Shaping a minibinder against an SDR family oxidoreductase

Our target is an SDR family NAD(P)-dependent oxidoreductase from the Terrabacteria group. The site consists of a largely hydrophobic strand, the helices beside it and the loop that follows it.

Here is the target sequence: MQERKVCLITGGGKALLKDGKPGAIGYGIAHVFAAEGYNLVITGRNVKKLESAKEELESLYGIEVLPLQGDVAAGNDNEETVRAVIESAISRFGRLDVLINNARPRLRAFH

And here is our starting binder, 84 residues long: DETILEEIELDDGTTLRIRANKTLENFLRKSSDEEVDEFLDEILSEVSIFLKEMREAGVNAPIYFVMPSPEDGELLVIEITEVQ

Predicted starting complex, target first:
């Protein structure tokens, strides 16, 4: 178990807000935890966004980012993906201290 | 941050503490009891998946759900912790 705390963030890839879409929220959370000295696990569907986030966050804050491609938040039958992401985080860092689920809301039917 | 503190006991005896930020509290206050129950059921269903996999990996970390409000884009935040 390494000494640096670990934060797992779903949807933490780098994204530009062009149309007011929420993809940048996860990346903003990643910056906050990286600035506090956490190593990060970030997930998402887009590998290039994950790699861009890794490069920037490691450069700015000197922490380690583990990018994992996967959709842990989108729906039914995600148990295997969640298991793989958590196991990978533990295999790489030996701990998990915070989990942030930043997937799109399933609340579209509200209103 | 204002927080609603609620504890829920699951069927397996697990007790969860649920905290919501002010934005989510206000959003839920405008909803019917049935809509709130559906929202909570969806959250608890997803939480149970994360809880199961964290327990199998031997970890216990707080789980946060973060989502933008559909009405104004402010963040809805739920913090879920397992109480011993």
């Amino acid at each position: 178990m390494q000494e640096r705390k670990v934060c797992l963030i779903t949807g933490g890839g780098k994204a530009l807000l062009k149309d007011g879409k929420p993809g940048a929220i996860g990346y903003g959370i990643a910056h906050v935890f990286a600035a506090e000295g956490y190593n990060l696990v970030i997930t998402g569907r887009n590998v290039k966004k994950l790699e861009s986030a890794k490069e920037e966050l490691e450069s700015l804050y000197g922490i380690e980012v583990l990018p994992l491609q996967g959709d842990v938040a989108a729906g039914n039958d995600n148990e295997e993906t969640v298991r793989a992401v958590i196991e990978s985080a533990i295999s790489r860092f030996g701990r998990l201290d915070v989990l942030i689920n930043n997937a799109r809301p399933r609340l579209r039917a509200f209103h | 941050d204002e927080t609603i503190l609620e504890e829920i006991e699951l069927d397996d005896g697990t007790t969860l503490r649920i905290r919501a930020n002010k934005t989510l509290e206000n959003f839920l206050r405008k909803s019917s009891d049935e809509e709130v129950d559906e929202f909570l059921d969806e959250i608890l269903s997803e939480v149970s998946i994360f809880l199961k996999e964290m327990r199998e990996a031997g970890v216990n970390a707080p789980i946060y759900f973060v989502m933008p409000s559909p009405e104004d884009g402010e963040l809805l935040v739920i913090e879920i912790t397992e109480v011993q």

Nobody has measured binding here; every structure and outcome comes from a structure prediction model.

The binder's third strand pairs with the backbone of target L99 and N101. Its second helix lies against target E79, V82 and R83 and also reaches loop residues L107 and F110. Each trial mutates the current lead, the best design so far.

We begin with E46L+K52L+A61Y, which we write E46->L + K52->L + A61->Y. On the second helix, E46 hydrogen-bonds to target N101 and K52 forms a salt bridge with target E79, while loop residue A61 touches target L96, D97 and V98. Predicted binding is greatly reduced. The binder shifts, L46 merely rests against N101, and the other two side chains find no stable partner. Lost polar bonds and crowding by tyrosine could both contribute.

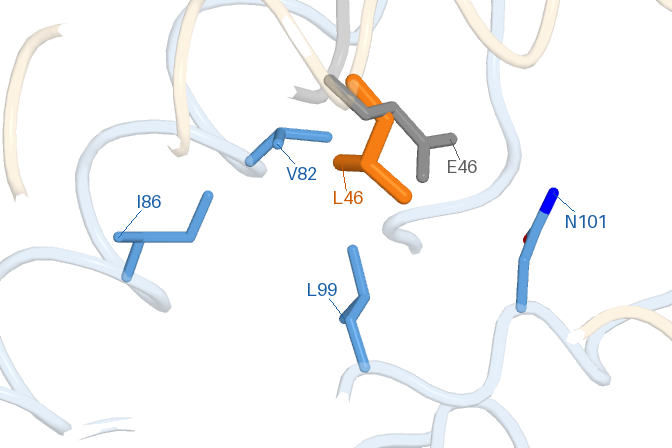
E46->L near target N101, with the old binder overlaid on the new pose, the old side chain gray, the new orange and target residues blue. Here and below, any dashes link polar atoms that lie close in one sampled model; the discussion ignores those that don't recur across predictions.

Next comes M54->V + F65->H. Helix residue M54 grazes target I86, L96 and L99, and strand residue F65 leans on target N101. Predicted binding is essentially unchanged, so we keep the starting design. Histidine hydrogen-bonds to N101, suggesting that position 65 can be polar.

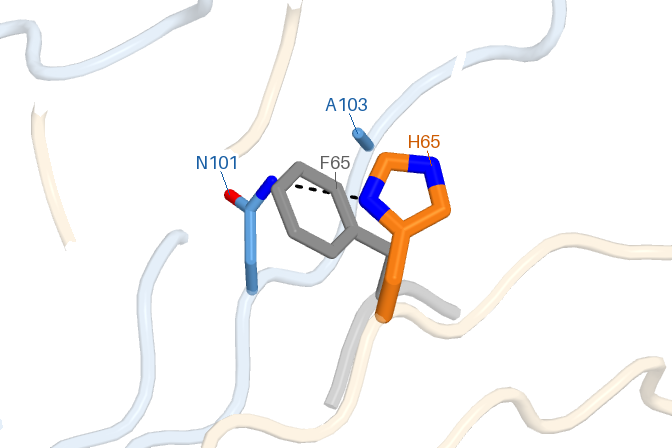
F65->H beside target N101 and A103.

Now take M54->V + A61->W + M67->S. M54 and A61 lie near target L96, and strand residue M67 contacts target P105 and L107. Computed binding falls sharply, and the binder cannot be placed reliably. Valine at 54 was tolerated a moment ago, so suspicion falls on the bulky tryptophan or the lost methionine.

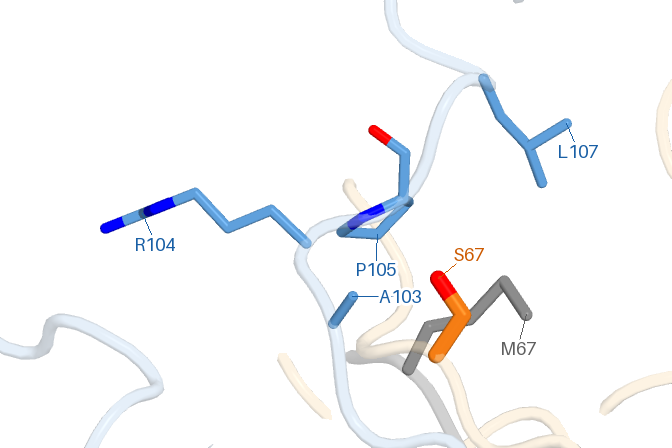
M67->S, overlaid on the earlier pose, near target P105 and L107.

In R55->K + Y64->I, the helical arginine has no lasting target contact, while the tyrosine sits in the paired strand against target V98 and I100. This variant outperforms the start in silico and becomes the current lead. I64 keeps those contacts and the backbone pairing, and K55 stays unengaged. Isoleucine's preference for strands may help, though neither mutation is tested alone.

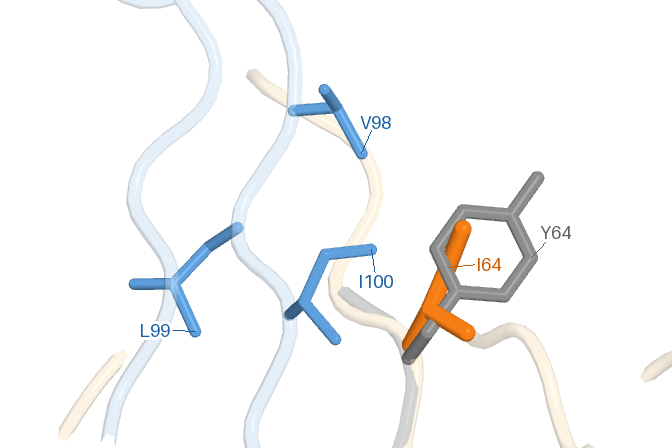
Y64->I against target V98, L99 and I100.

Consider S31->K + E46->D. Loop residue S31 touches target F110, and E46 bonds to target N101. Predicted binding is improved, and both mutations carry forward. K31 still touches F110, while D46 forms a salt bridge with target R104, which the shorter acid may be better placed to meet.

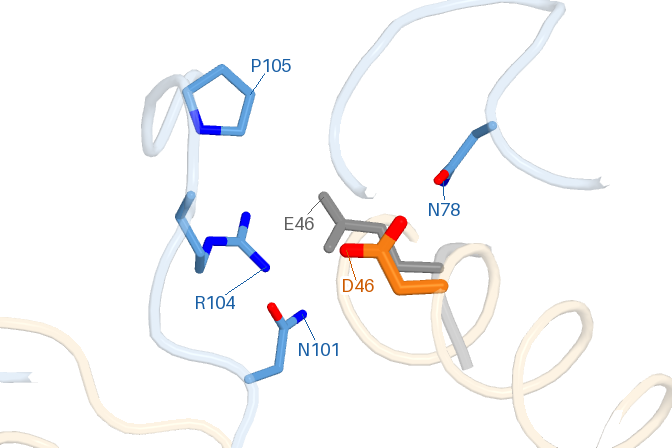
E46->D near target N101 and R104.

F39->I + I49->P alters the second helix, where F39 covers target L107 and F110, and I49 meets target E79 and V82. Computed binding stays about level, and the current lead stands. I39 trades L107 for target A109, and proline retains only V82. New contacts, such as binder M67 with F110, may offset the losses.

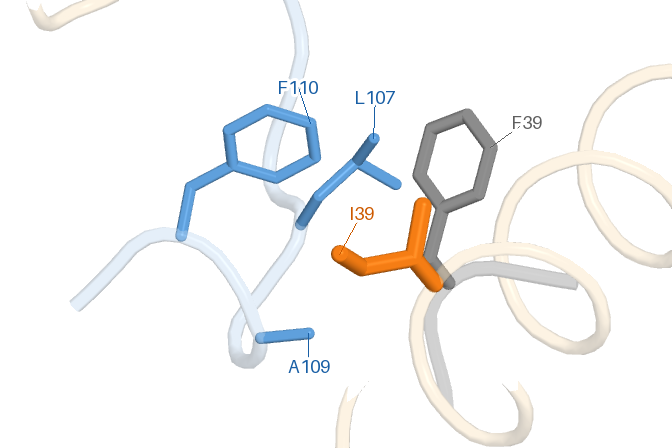
F39->I beside target L107, A109 and F110.

With E42->L + M67->L, we replace a helical glutamate that binds target R108 by both charge and hydrogen bond, and a methionine touching target L107. The variant is inferior by the score. Both leucines contact L107, and L42 also reaches target F110, but this packing apparently cannot replace the bonds to arginine.

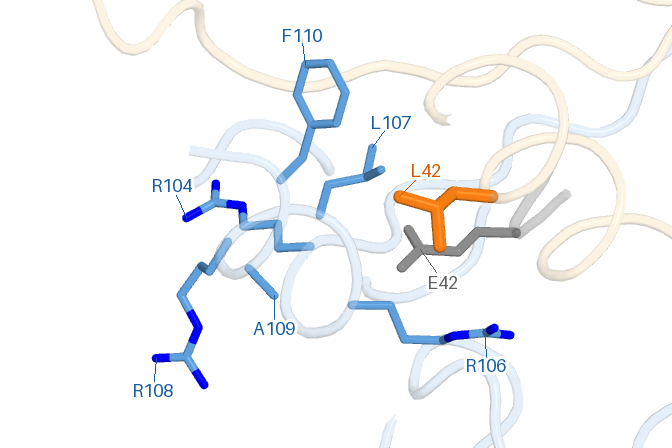
E42->L near target L107, R108 and F110.

Then comes F39->G + E53->F. F39 lies on the target loop, and helix residue E53 touches target V82 and pairs with R83. Predicted binding hardly moves, so neither is kept. Glycine only brushes the loop, while F53 spreads over target E79, V82 and R83. Binder I43 and M67 now meet target F110, perhaps compensating for the missing ring.

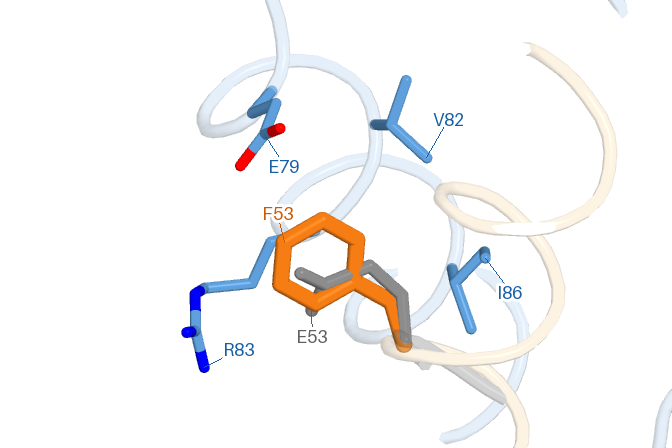
E53->F against target E79, V82 and R83.

In V59->I + F65->Q, the loop valine contacts target I90 and L96, and the phenylalanine contacts target N101. Computed binding drops steeply. No trustworthy pose emerges, so contacts cannot tell us why.

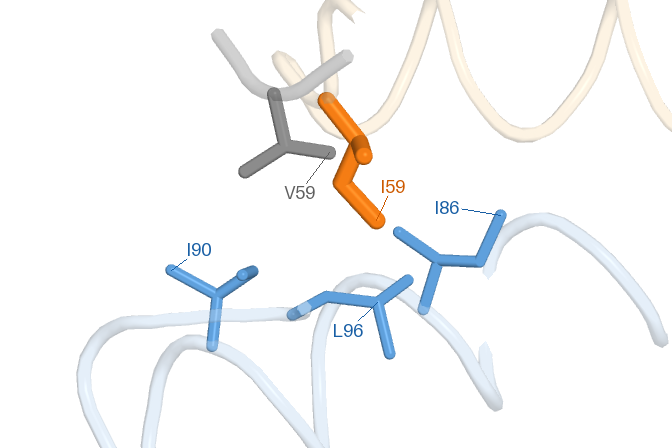
V59->I, overlaid on the earlier pose, near target I86, I90 and L96.

We turn to D46->N + I63->V + I64->H. D46 pairs with target R104, while the isoleucines cover target V98, L99 and I100. This design underperforms in silico. V63 keeps L99, but N46 loses the salt bridge and H64 loses V98, and either loss could matter.

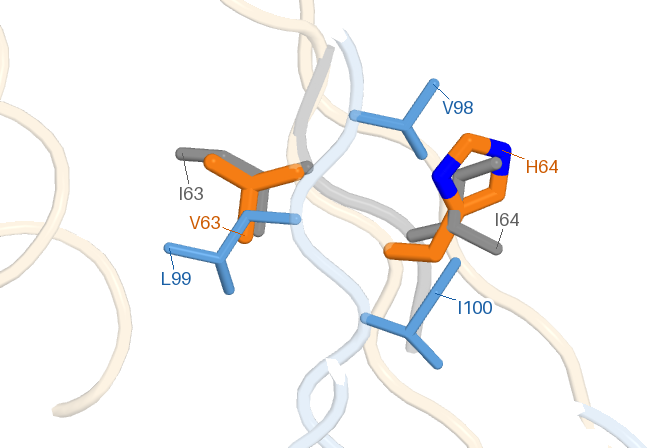
I64->H + I63->V along target V98, L99 and I100.

Next is F39->V + I43->Y + I64->Q. F39 touches target L107 and F110, helix residue I43 has no regular partner, and I64 touches target V98 and I100. Predicted binding is much reduced. The binder moves, V39 loses L107, and Y43 stays unengaged. Q64 gives up I100 and pairs with the backbone of target D97 and L99 rather than L99 and N101, suggesting a disturbed strand pairing.

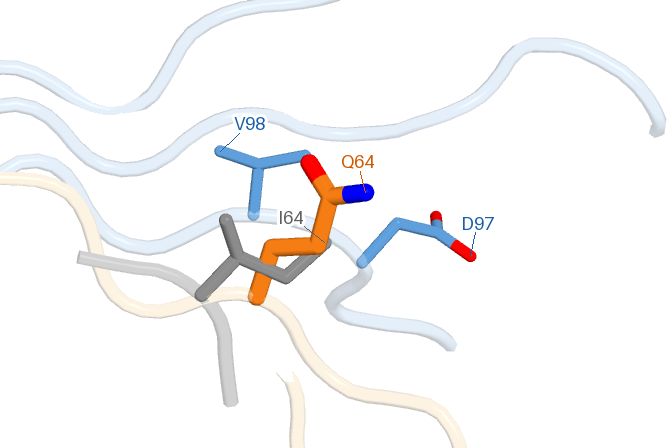
I64->Q near target D97 and V98, with the old binder overlaid on the new pose.

F27->I + L28->F + E38->I changes two first-helix residues touching target F110 and a second-helix residue touching target A109. Computed binding goes down. Both F110 contacts survive, but I38 scarcely reaches A109, so the fit around this loop may be poorer.

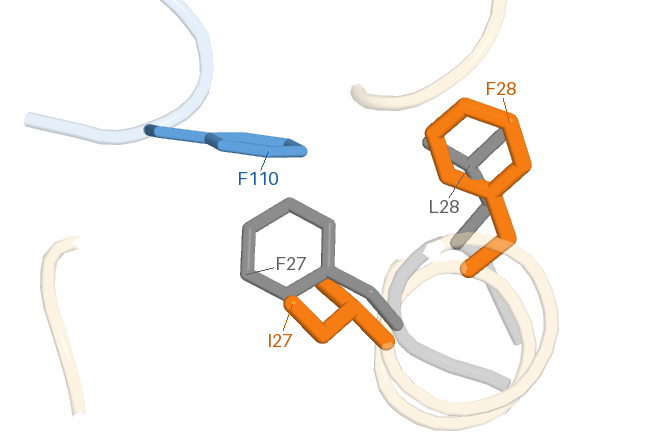
L28->F + F27->I around target F110.

Now look at V59->A + I64->K. V59 rests on target I90 and L96, and I64 on target V98 and I100. The result is far inferior by the score. Alanine keeps only I90, and lysine, like glutamine before it, loses I100 and moves its backbone pairing toward target D97. That surface probably prefers a hydrophobic partner.

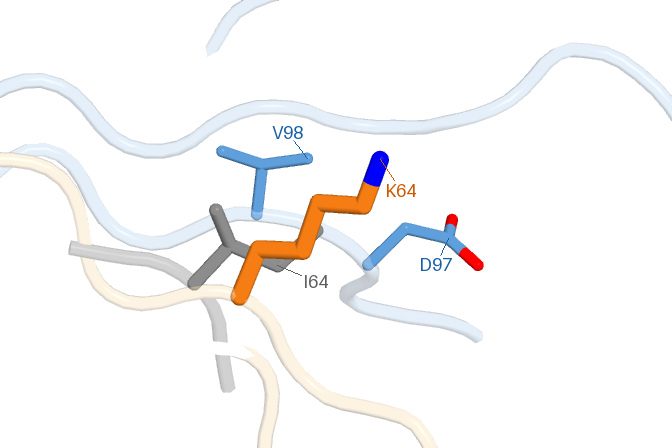
I64->K near target D97 and V98, with the old binder overlaid on the new pose.

K31->W + I63->Y replaces residues touching target F110 and L99, respectively. It underperforms badly in silico, with no dependable placement of the binder. The large rings may not fit, but we have no contacts to confirm that.

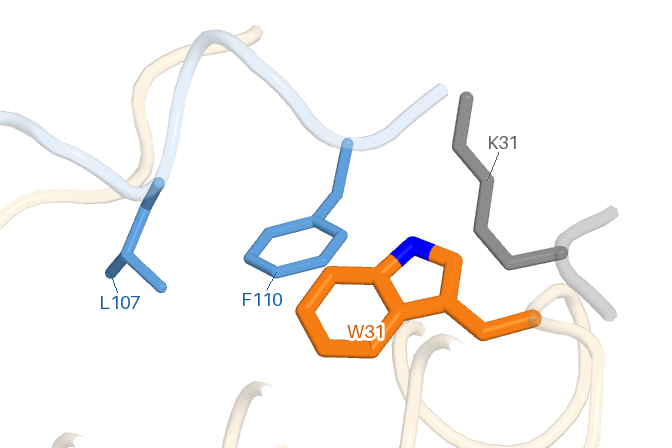
K31->W near target L107 and F110.

In F27->L + P68->F, the phenylalanine meets target F110, and the third-strand proline meets target I25. Predicted binding is reduced. Both replacements keep those partners, so the local contacts offer no explanation, although binder K31 and E38 lose touch with the target loop.

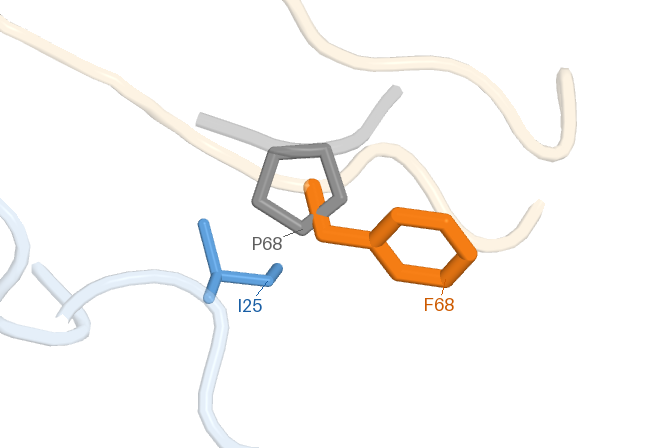
P68->F beside target I25.

Then we have E38->Q + F50->W. E38 touches target A109, and helix residue F50 sits among target V82, L99 and N101. Computed binding is about the same, and the current lead remains. Q38 keeps A109, while tryptophan gives up N101 and adds target T10, V72 and I86. Binder M54 and I64 each lose a contact with the target strand, possibly cancelling the gain.

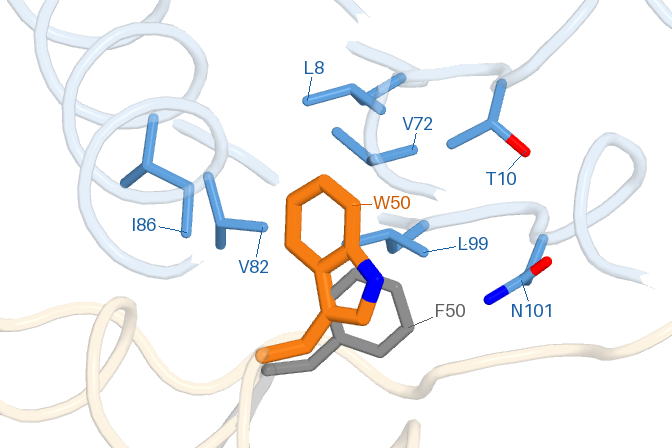
F50->W among target T10, V72, V82, I86 and L99.

Take E42->D + E53->Q + F65->T. The glutamates form salt bridges with target R108 and R83, respectively, and F65 leans on target N101. Computed binding goes up, making this the current lead. D42 keeps its salt bridge, Q53 hydrogen-bonds to target E79, and both T65 and binder D46 hydrogen-bond to N101. Better polar matching is a plausible reason, though no single mutation can claim the credit.

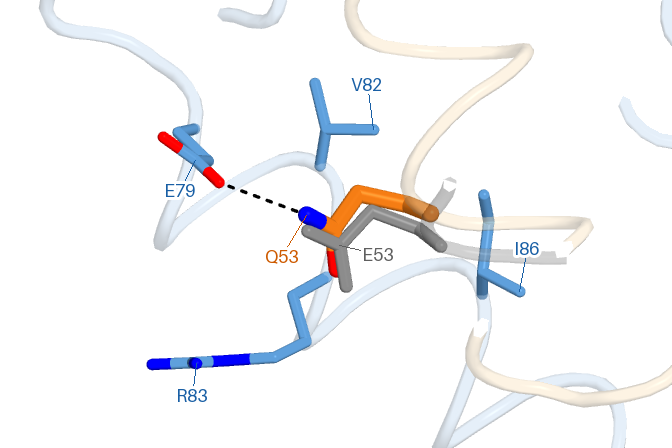
E53->Q against target E79, V82 and R83.

That design is our overall best, with predicted binding far above the start. It carries S31->K + E42->D + E46->D + E53->Q + R55->K + Y64->I + F65->T.

Here is its sequence: DETILEEIELDDGTTLRIRANKTLENFLRKKSDEEVDEFLDDILSDVSIFLKQMKEAGVNAPIITVMPSPEDGELLVIEITEVQ

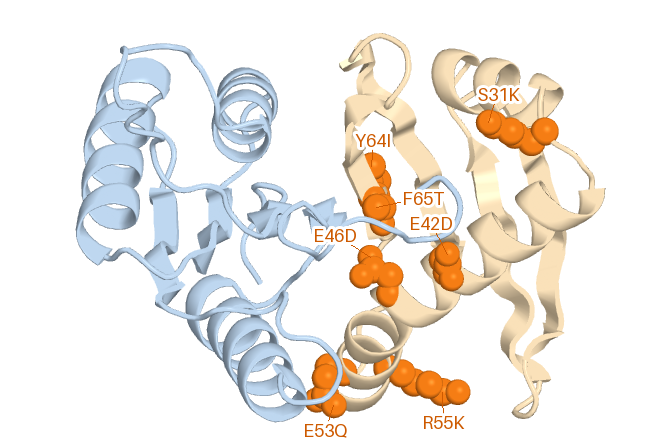
The final complex, with the target pale blue, the binder pale orange and the side chains that differ from the start as orange spheres.

So what does this target want? Remembering that the mutations came in groups, we can say the predictions favor a binder strand paired through positions 62, 64 and 66 with target L99 and N101. They favor isoleucines at binder 63 and 64, threonine at 65, and hydrophobic packing from binder F50, V59 and the residues around target F110. On the second helix, they favor short acids at 42 and 46, near target R108 and R104, with lysine at 52 and glutamine at 53 facing target E79.

The predictions disfavor designs that remove those acids, put histidine, glutamine or lysine at binder 64, or place large aromatics at 61 or 63. Extra bulk at 50 or 53 brings no clear computed gain in the combinations tried.